# Mutating a nanobody against a bacterial RNA methyltransferase

The target is a bacterial RNA methyltransferase.

Target sequence: MPYDPGLAERLGAVVSRKSGMVEKKMFGGIGWMLNGNMCVGVYKDFLIIRVGEKKSASLSDEDGVRPMDITGKPMKGWLMVSPDGYEEDKALKNFGKAAVDFVKTLPEKE

Starting nanobody, numbered sequentially along the chain: QVQLQESGGGLVQPGGSLRLSCAASGFTFGKFWMNWVRQAPGEGREWVSSIDPDSDYIYYADSVKGRFTIARDNVKNTLYLLMDSLKSDDTAVYYCARIEFDPERDEFYFASWGQGTQVTVSS

Modelled complex:
């Protein structure tokens, strides 16, 4: 699998009931789009979250959290989380909520 | 200007081996996750393997796991794919690629800028 199917199932359970959330496969991974804006995803065994710059700074010291840099440099407002950081269901839910809380404030895209 | 030049393909028999190379220029190669993708005639692109800047995170598609080895040389700005135990299903044009973000569609996608290198496995 190009991404961890167990993490994808767990993440889907956290975010899929949010109105406007749509699952989309991409780039050898899977993402969830909230009103047309990418919100959370799975790349290999990393959790991907879009939480905005302020929340990114406050989450940076959490276990397993690192900059989202698969594009060649850290993407401001995005984080990657290794398995150590999302192993607990409570942590995964908190990361998912942080992303939804930020992305729901963004202008809707098609 | 970003340039990626793939080489090392060829015609081999089943069970054979090839070593692909991808010479990179026009960007800071050592800061990017790099990928191999392949495309058989009339098909979409298929992800093959990925490697992070420091070679700490290495991933393979299930179809190639145990037979292919990805590596990089950040001094020479070169990405490699060592292919062993080749089979007919491996026949494709192979591209090295970066992941890029499309802010209009809010999507990540594989990007490549080379012509690719043809691998043909025939009995």
């Amino acid at each position: 699998m190009p991404y961890d199917p167990g993490l994808a199932e767990r993440l889907g359970a956290v975010v899929s009931r949010k109105s406007g959330m749509v699952e989309k496969k991409m780039f050898g991974g899977i993402g969830w789009m909230l009103n047309g804006n990418m919100c959370v995803g799975v790349y290999k065994d990393f959790l991907i979250i879009r939480v905005g710059e302020k929340k990114s700074a406050s989450l940076s010291d959490e276990d397993g959290v690192r900059p989202m840099d698969i594009t060649g440099k850290p993407m401001k407002g995005w984080l990657m989380v290794s398995p150590d950081g999302y192993e607990e269901d409570k942590a995964l839910k908190n990361f998912g909520k942080a992303a939804v809380d930020f992305v729901k404030t963004l202008p809707e895209k098609e | 200007q970003v340039q990626l030049q793939e080489s090392g393909g060829g015609l081999v028999q089943p069970g054979g081996s090839l070593r692909l190379s991808c010479a990179a220029s026009g960007f800071t190669f050592g800061k990017f996750w790099m990928n191999w993708v392949r495309q058989a005639p009339g098909e979409g692109r298929e992800w093959v393997s990925s490697i992070d800047p420091d070679s700490d995170y290495i991933y393979y598609a299930d179809s190639v796991k145990g037979r292919f080895t990805i590596a990089r040389d950040n001094v020479k700005n070169t990405l490699y794919l060592l292919m062993d135990s080749l089979k007919s299903d491996d026949t494709a044009v192979y591209y090295c690629a970066r992941i890029e973000f499309d802010p209009e569609r809010d999507e990540f996608y594989f990007a490549s800028w080379g012509q690719g290198t043809q691998v043909t496995v025939s009995s």

All structures and outcomes here are computed predictions, and none has been checked by experiment.

## CDR1 and CDR3 against the target

The binder's Lys31, in CDR1, only grazes the target's Asp69 and Gly72. What does K31R do? Predicted binding is about the same, so the starting sequence remains the working design. Arg31 brushes Gly72 alone, which suggests that neither positive side chain contributes much.

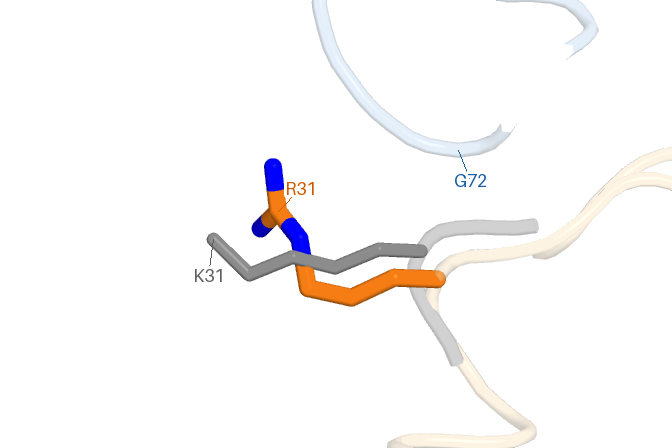
K31R beside the target's Gly72, with the old side chain gray, the new one orange and target residues blue. The close-ups each come from a single predicted structure, whose polar contacts are dashed; the discussion ignores those that don't recur across predictions.

In CDR3, Glu100 lightly touches the target's Thr71. Does shortening it with E100D matter? No real change in binding is expected, and Glu100 stays. Asp100 keeps the faint contact. Elsewhere, the binder's Lys31 settles against target Gly72, and its Val37 and Trp47 against target Phe27, without evident benefit.

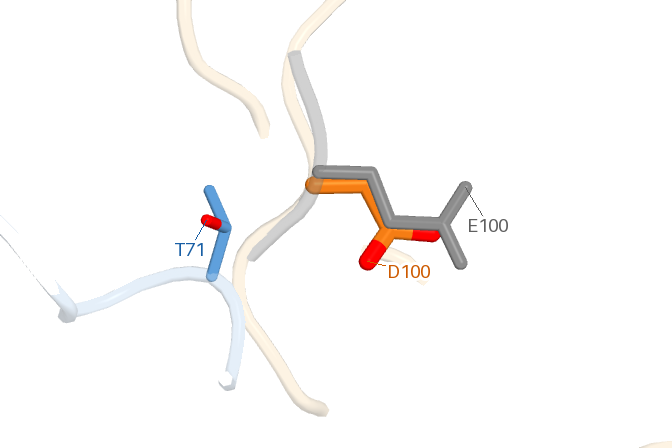
E100D next to the target's Thr71.

The binder's Phe108, also in CDR3, nestles among the target's Met26, Phe27, Met38, Met68, Ile70, Thr71, Met75 and Trp78. How does F108D fare? It is predicted to bind far worse and is dropped. The variant cannot be placed reliably on the target, so its contacts are unknown. Burying a charge among such greasy side chains is probably costly.

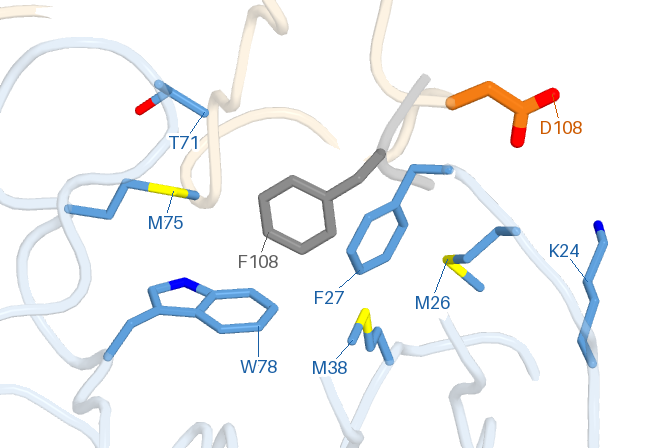
F108D laid onto the earlier design's pose, among target residues including Met26, Phe27, Met38, Met75 and Trp78.

Pro103 in CDR3 hydrogen-bonds through its backbone to the target's Lys109. What follows from P103Q? The variant is predicted to bind about equally well, and proline is retained. Gln103 makes the same bond, plausibly because a backbone contact depends little on the side chain. Added packing of binder Tyr59 against target Asp45, and binder Phe110 against target Gly28, makes no clear difference.

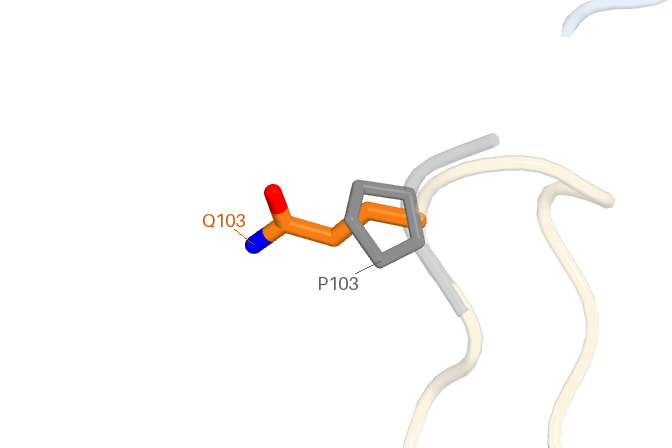
P103Q, with no target residue near enough to be drawn.

## Contacts across the three CDRs

In CDR2, Tyr59 lies against the target's Lys44 and hydrogen-bonds to its Asp45. What happens with Y59V? This is expected to be a weaker binder, so tyrosine stays. Val59 still meets Lys44 but has no hydroxyl to offer Asp45, and that missing bond is the likely cost.

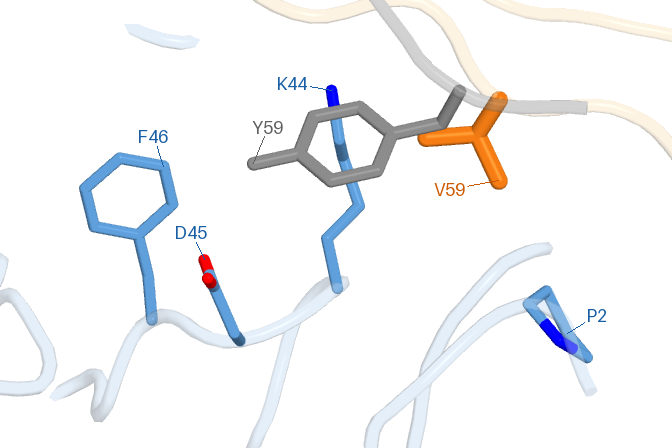
Y59V with the target's Pro2, Lys44, Asp45 and Phe46.

The binder's Phe108 rests in the target's methionine-rich pocket, beside Met38, Met68 and Met75. How does another aromatic ring do there, in F108H? Binding is predicted to be far worse, and the mutation is discarded. No dependable pose emerges. Histidine is smaller and more polar than phenylalanine, so a ring alone appears to be insufficient.

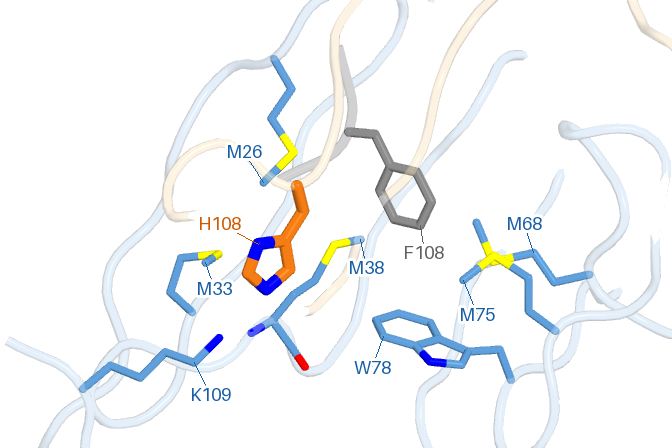
F108H among target residues including Met26, Met38, Met68, Met75 and Trp78.

Phe32 in CDR1 leans on the target's loop at Thr71 and Gly72. What is the effect of F32N? The variant is predicted to bind better and becomes the working design. Asn32 only skims those residues, and the binder's Glu107 loses its packing against target Met26. These contacts do not explain the gain, though a small polar residue may suit this loop better than a bulky ring.

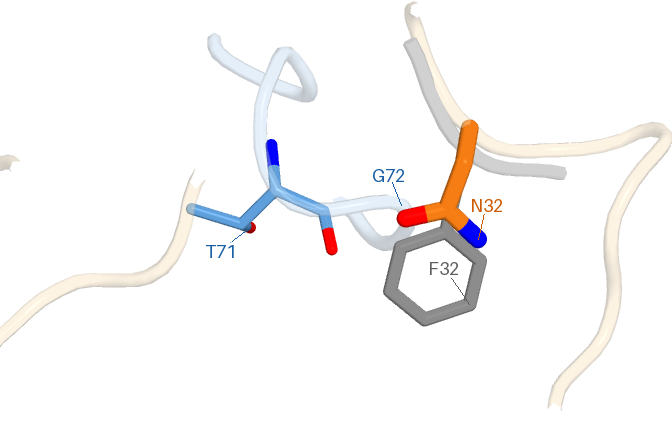
F32N beside the target's Thr71 and Gly72.

Phe101 in CDR3 presses against the target's Met75 and Trp78. What comes of exchanging one hydrophobic residue for another with F101I? A much weaker binder is expected, so Phe101 is kept. Without a trustworthy pose there are no new contacts to read, but branched isoleucine may be unable to reproduce the reach and flat face of the ring.

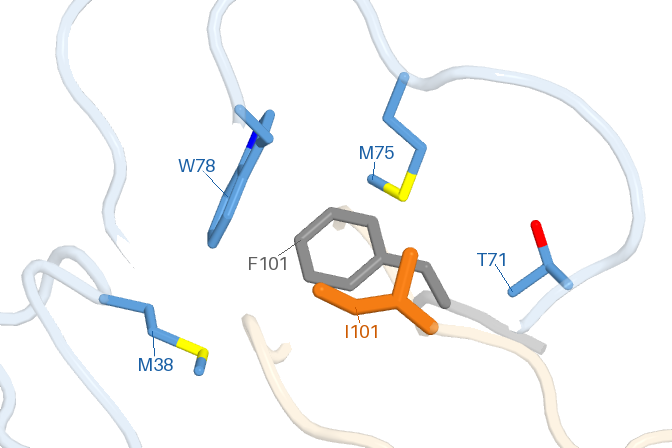
F101I with the target's Met38, Thr71, Met75 and Trp78.

Near the start of CDR3, Ile99 makes nonpolar contact with the target's Tyr43 and Ile70. What if I99E puts a charge there? This is expected to be a stronger binder, and the mutation joins F32N in the working design. Glu99 leaves Ile70 but still lies against Tyr43 and now hydrogen-bonds to it.

Elsewhere, binder Asn32 bonds to the backbone of target Thr71, and binder Lys31 and Arg45 meet target Gly72 and Phe27, respectively. Packing is lost between binder Glu107 and target Lys24, and between binder Phe108 and target Trp78. Giving the tyrosine hydroxyl a partner is a plausible source of the gain, although the other shifts may contribute.

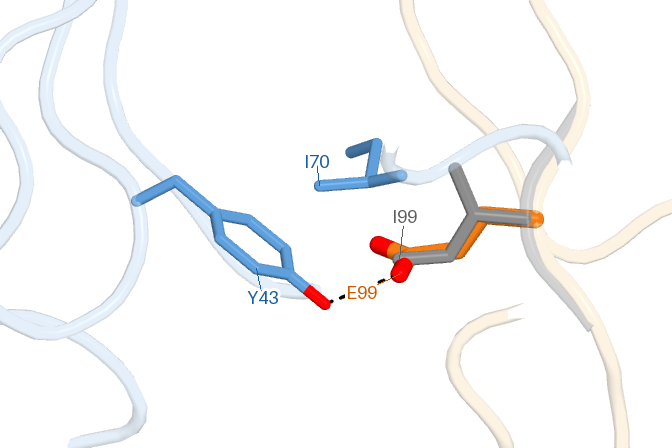
I99E facing the target's Tyr43 and Ile70.

## The middle of CDR3

The binder's Asp106 touches the target's Asn37, Met38 and Lys109, hydrogen-bonds to the Met38 backbone, and forms salt bridges with target Arg50 and Lys109. Where does D106G lead? The variant is predicted to bind far worse and is set aside. Gly106 merely brushes target Met26 and Met38. Other contacts rearrange: binder Phe101 reaches target Met38 and Met68, while binder Asn32 loses its bond to target Thr71. The new packing apparently cannot replace the carboxylate's polar contacts.

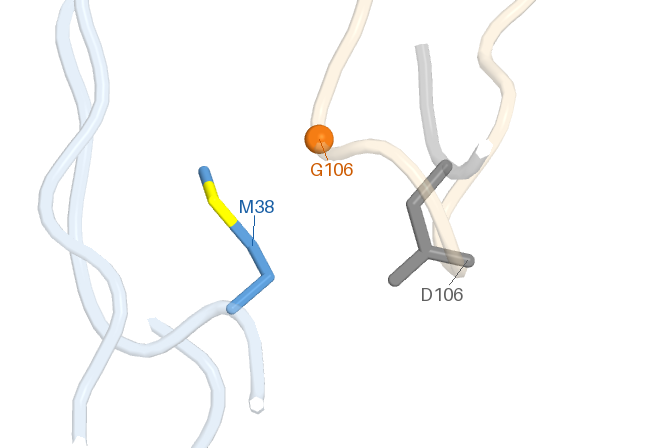
D106G near the target's Met38, with the old binder laid onto the new pose.

Nearby, the binder's Asp102 has no lasting contact with the target. Does removing its charge with D102N change anything? Predicted binding holds roughly level, and the working design keeps Asp102. Asn102 finds no steady partner either, so this charge seems to matter little to the interface.

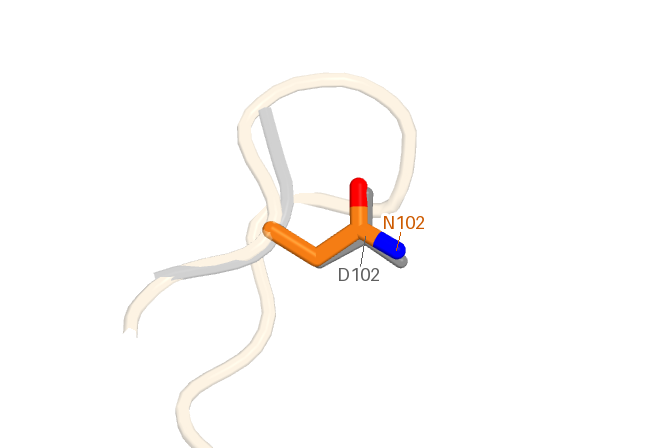
D102N, with no target residue within drawing range.

The binder's Asp106 pairs with the target's Arg50 and Lys109 and bonds to its Met38 backbone. How does a small polar replacement, D106S, perform? It is expected to be a far weaker binder and is not adopted. Ser106 sits against target Met33 and Met38, but the salt bridges and the backbone bond are gone, and binder Phe108 also slips off Met38. Taken with glycine, this suggests that the site needs the charged group itself.

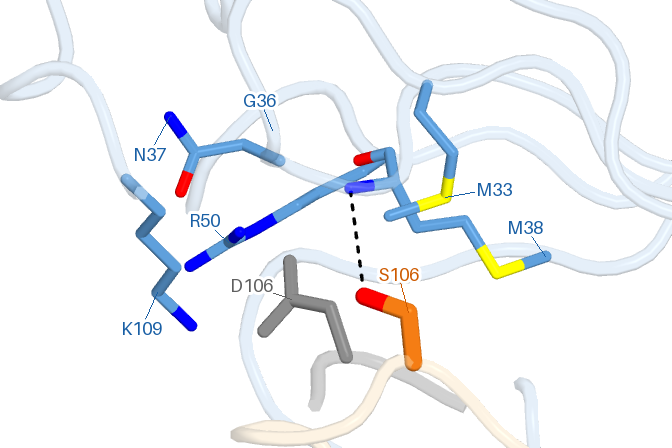
D106S among target residues including Met33, Met38, Arg50 and Lys109.

In the working design, Phe108 contacts the target's Met38, Met68, Ile70, Thr71 and Met75. What about a neutral amide, F108N? Much worse binding is predicted, so phenylalanine remains. Asn108 makes only a glancing contact with target Met26. Aspartate, histidine and asparagine all point to the same inference, that this pocket needs a large nonpolar occupant.

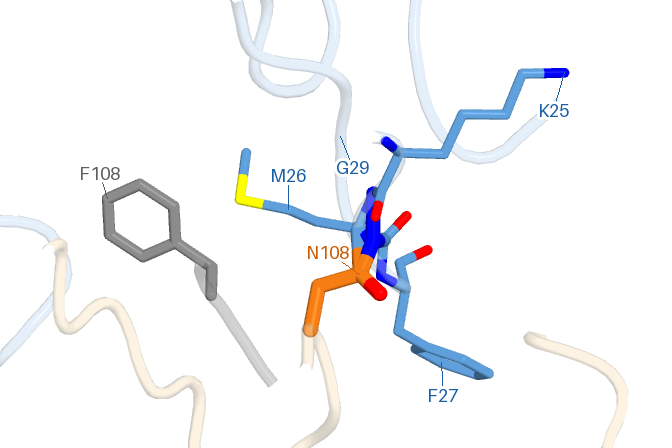
F108N near the target's Lys25, Met26, Phe27 and Gly29, with the old binder laid onto the new pose.

## Around the target's Tyr43 and Met38

Trp33 in CDR1 covers the target's Tyr43, Phe46 and Ile70. What does the smaller ring of W33F bring? The variant is predicted to bind worse, and tryptophan stays. Phe33 touches the same residues, but binder Asp106 loses its contact with target Asn37 and its salt bridge to Arg50, while binder Arg105 gains a backbone bond to target Lys24. The smaller ring may fill the site less fully and let CDR3 shift.

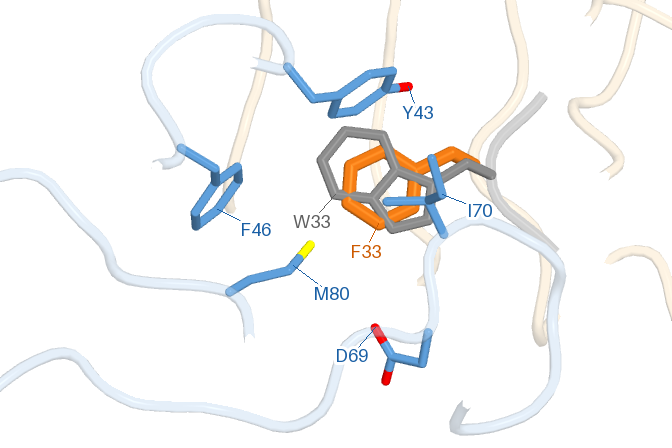
W33F with target residues including Tyr43, Phe46 and Ile70.

The binder's Glu99 rests on the target's Tyr43 and hydrogen-bonds to it. What happens when E99D shortens it by one carbon? A stronger binder is expected, and Asp99 enters the working design. It keeps both interactions with Tyr43 and also touches target Ile70. Binder Phe108 regains target Trp78 and binder Phe110 meets target Gly28, though binder Asp106 gives up packing against target Asn37 and Lys109. The shorter acid probably allows a closer fit while preserving the hydrogen bond.

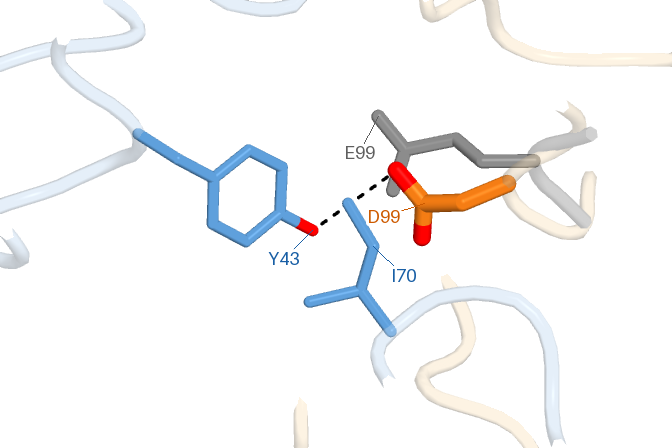
E99D beside the target's Tyr43 and Ile70.

With Asp99 in place, the binder's Asp106 still touches the target's Met38, bonds to its backbone and pairs with target Arg50 and Lys109. How does D106G behave in this setting? It is predicted to bind worse, by a smaller margin than before, and Asp106 is retained. Gly106 only grazes target Lys24, Met26, Met33 and Met38. Binder Phe101 again reaches target Met38 and Met68, but binder Asp99 leaves target Ile70 and binder Pro103 loses its bond to target Lys109. The missing carboxylate is again the likely cause.

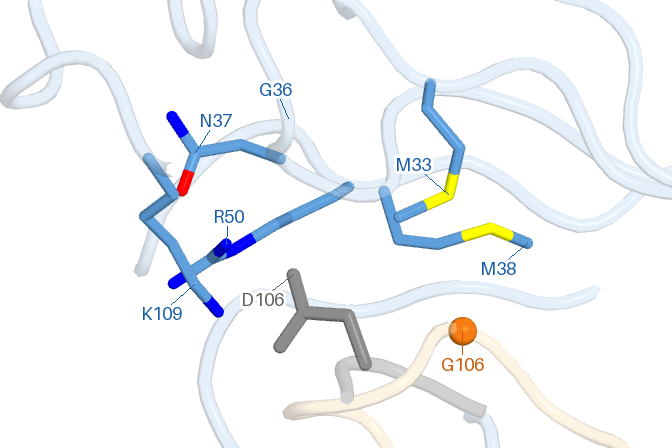
D106G among target residues including Asn37, Met38, Arg50 and Lys109.

## The whole interface

The best design carries F32N and I99D, the latter reached by way of glutamate. It is predicted to bind far better than the starting nanobody, and its interface is modelled with confidence.

Final sequence: QVQLQESGGGLVQPGGSLRLSCAASGFTFGKNWMNWVRQAPGEGREWVSSIDPDSDYIYYADSVKGRFTIARDNVKNTLYLLMDSLKSDDTAVYYCARDEFDPERDEFYFASWGQGTQVTVSS

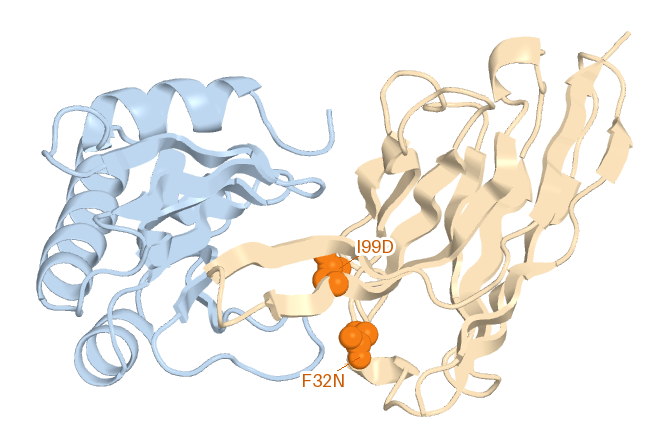
The final complex, with the target pale blue, the binder pale orange and the side chains changed by F32N and I99D as orange spheres.

The predictions favor large aromatic side chains on the target's nonpolar surfaces. The binder's Phe108 fills the methionine-rich pocket, its Phe101 lies against target Met75 and Trp78, and its Trp33 spans target Tyr43, Phe46 and Ile70.

Around these, they favor polar groups with specific partners. Binder position 106 calls for aspartate, facing the target's Arg50, Lys109 and Met38 backbone. Position 99 prefers an acid that bonds to target Tyr43, with aspartate ahead of glutamate. Tyrosine at binder position 59 reaches target Asp45, and asparagine at 32 can bond to the backbone of target Thr71.

The changes to avoid in the binder, by these predictions, are a polar residue at 108, loss of the acid at 106, and smaller side chains at 33, 59 or 101, even hydrophobic ones. The mutations tried at 31, 100, 102 and 103, where the side chains have little contact with the target, are expected to make little difference.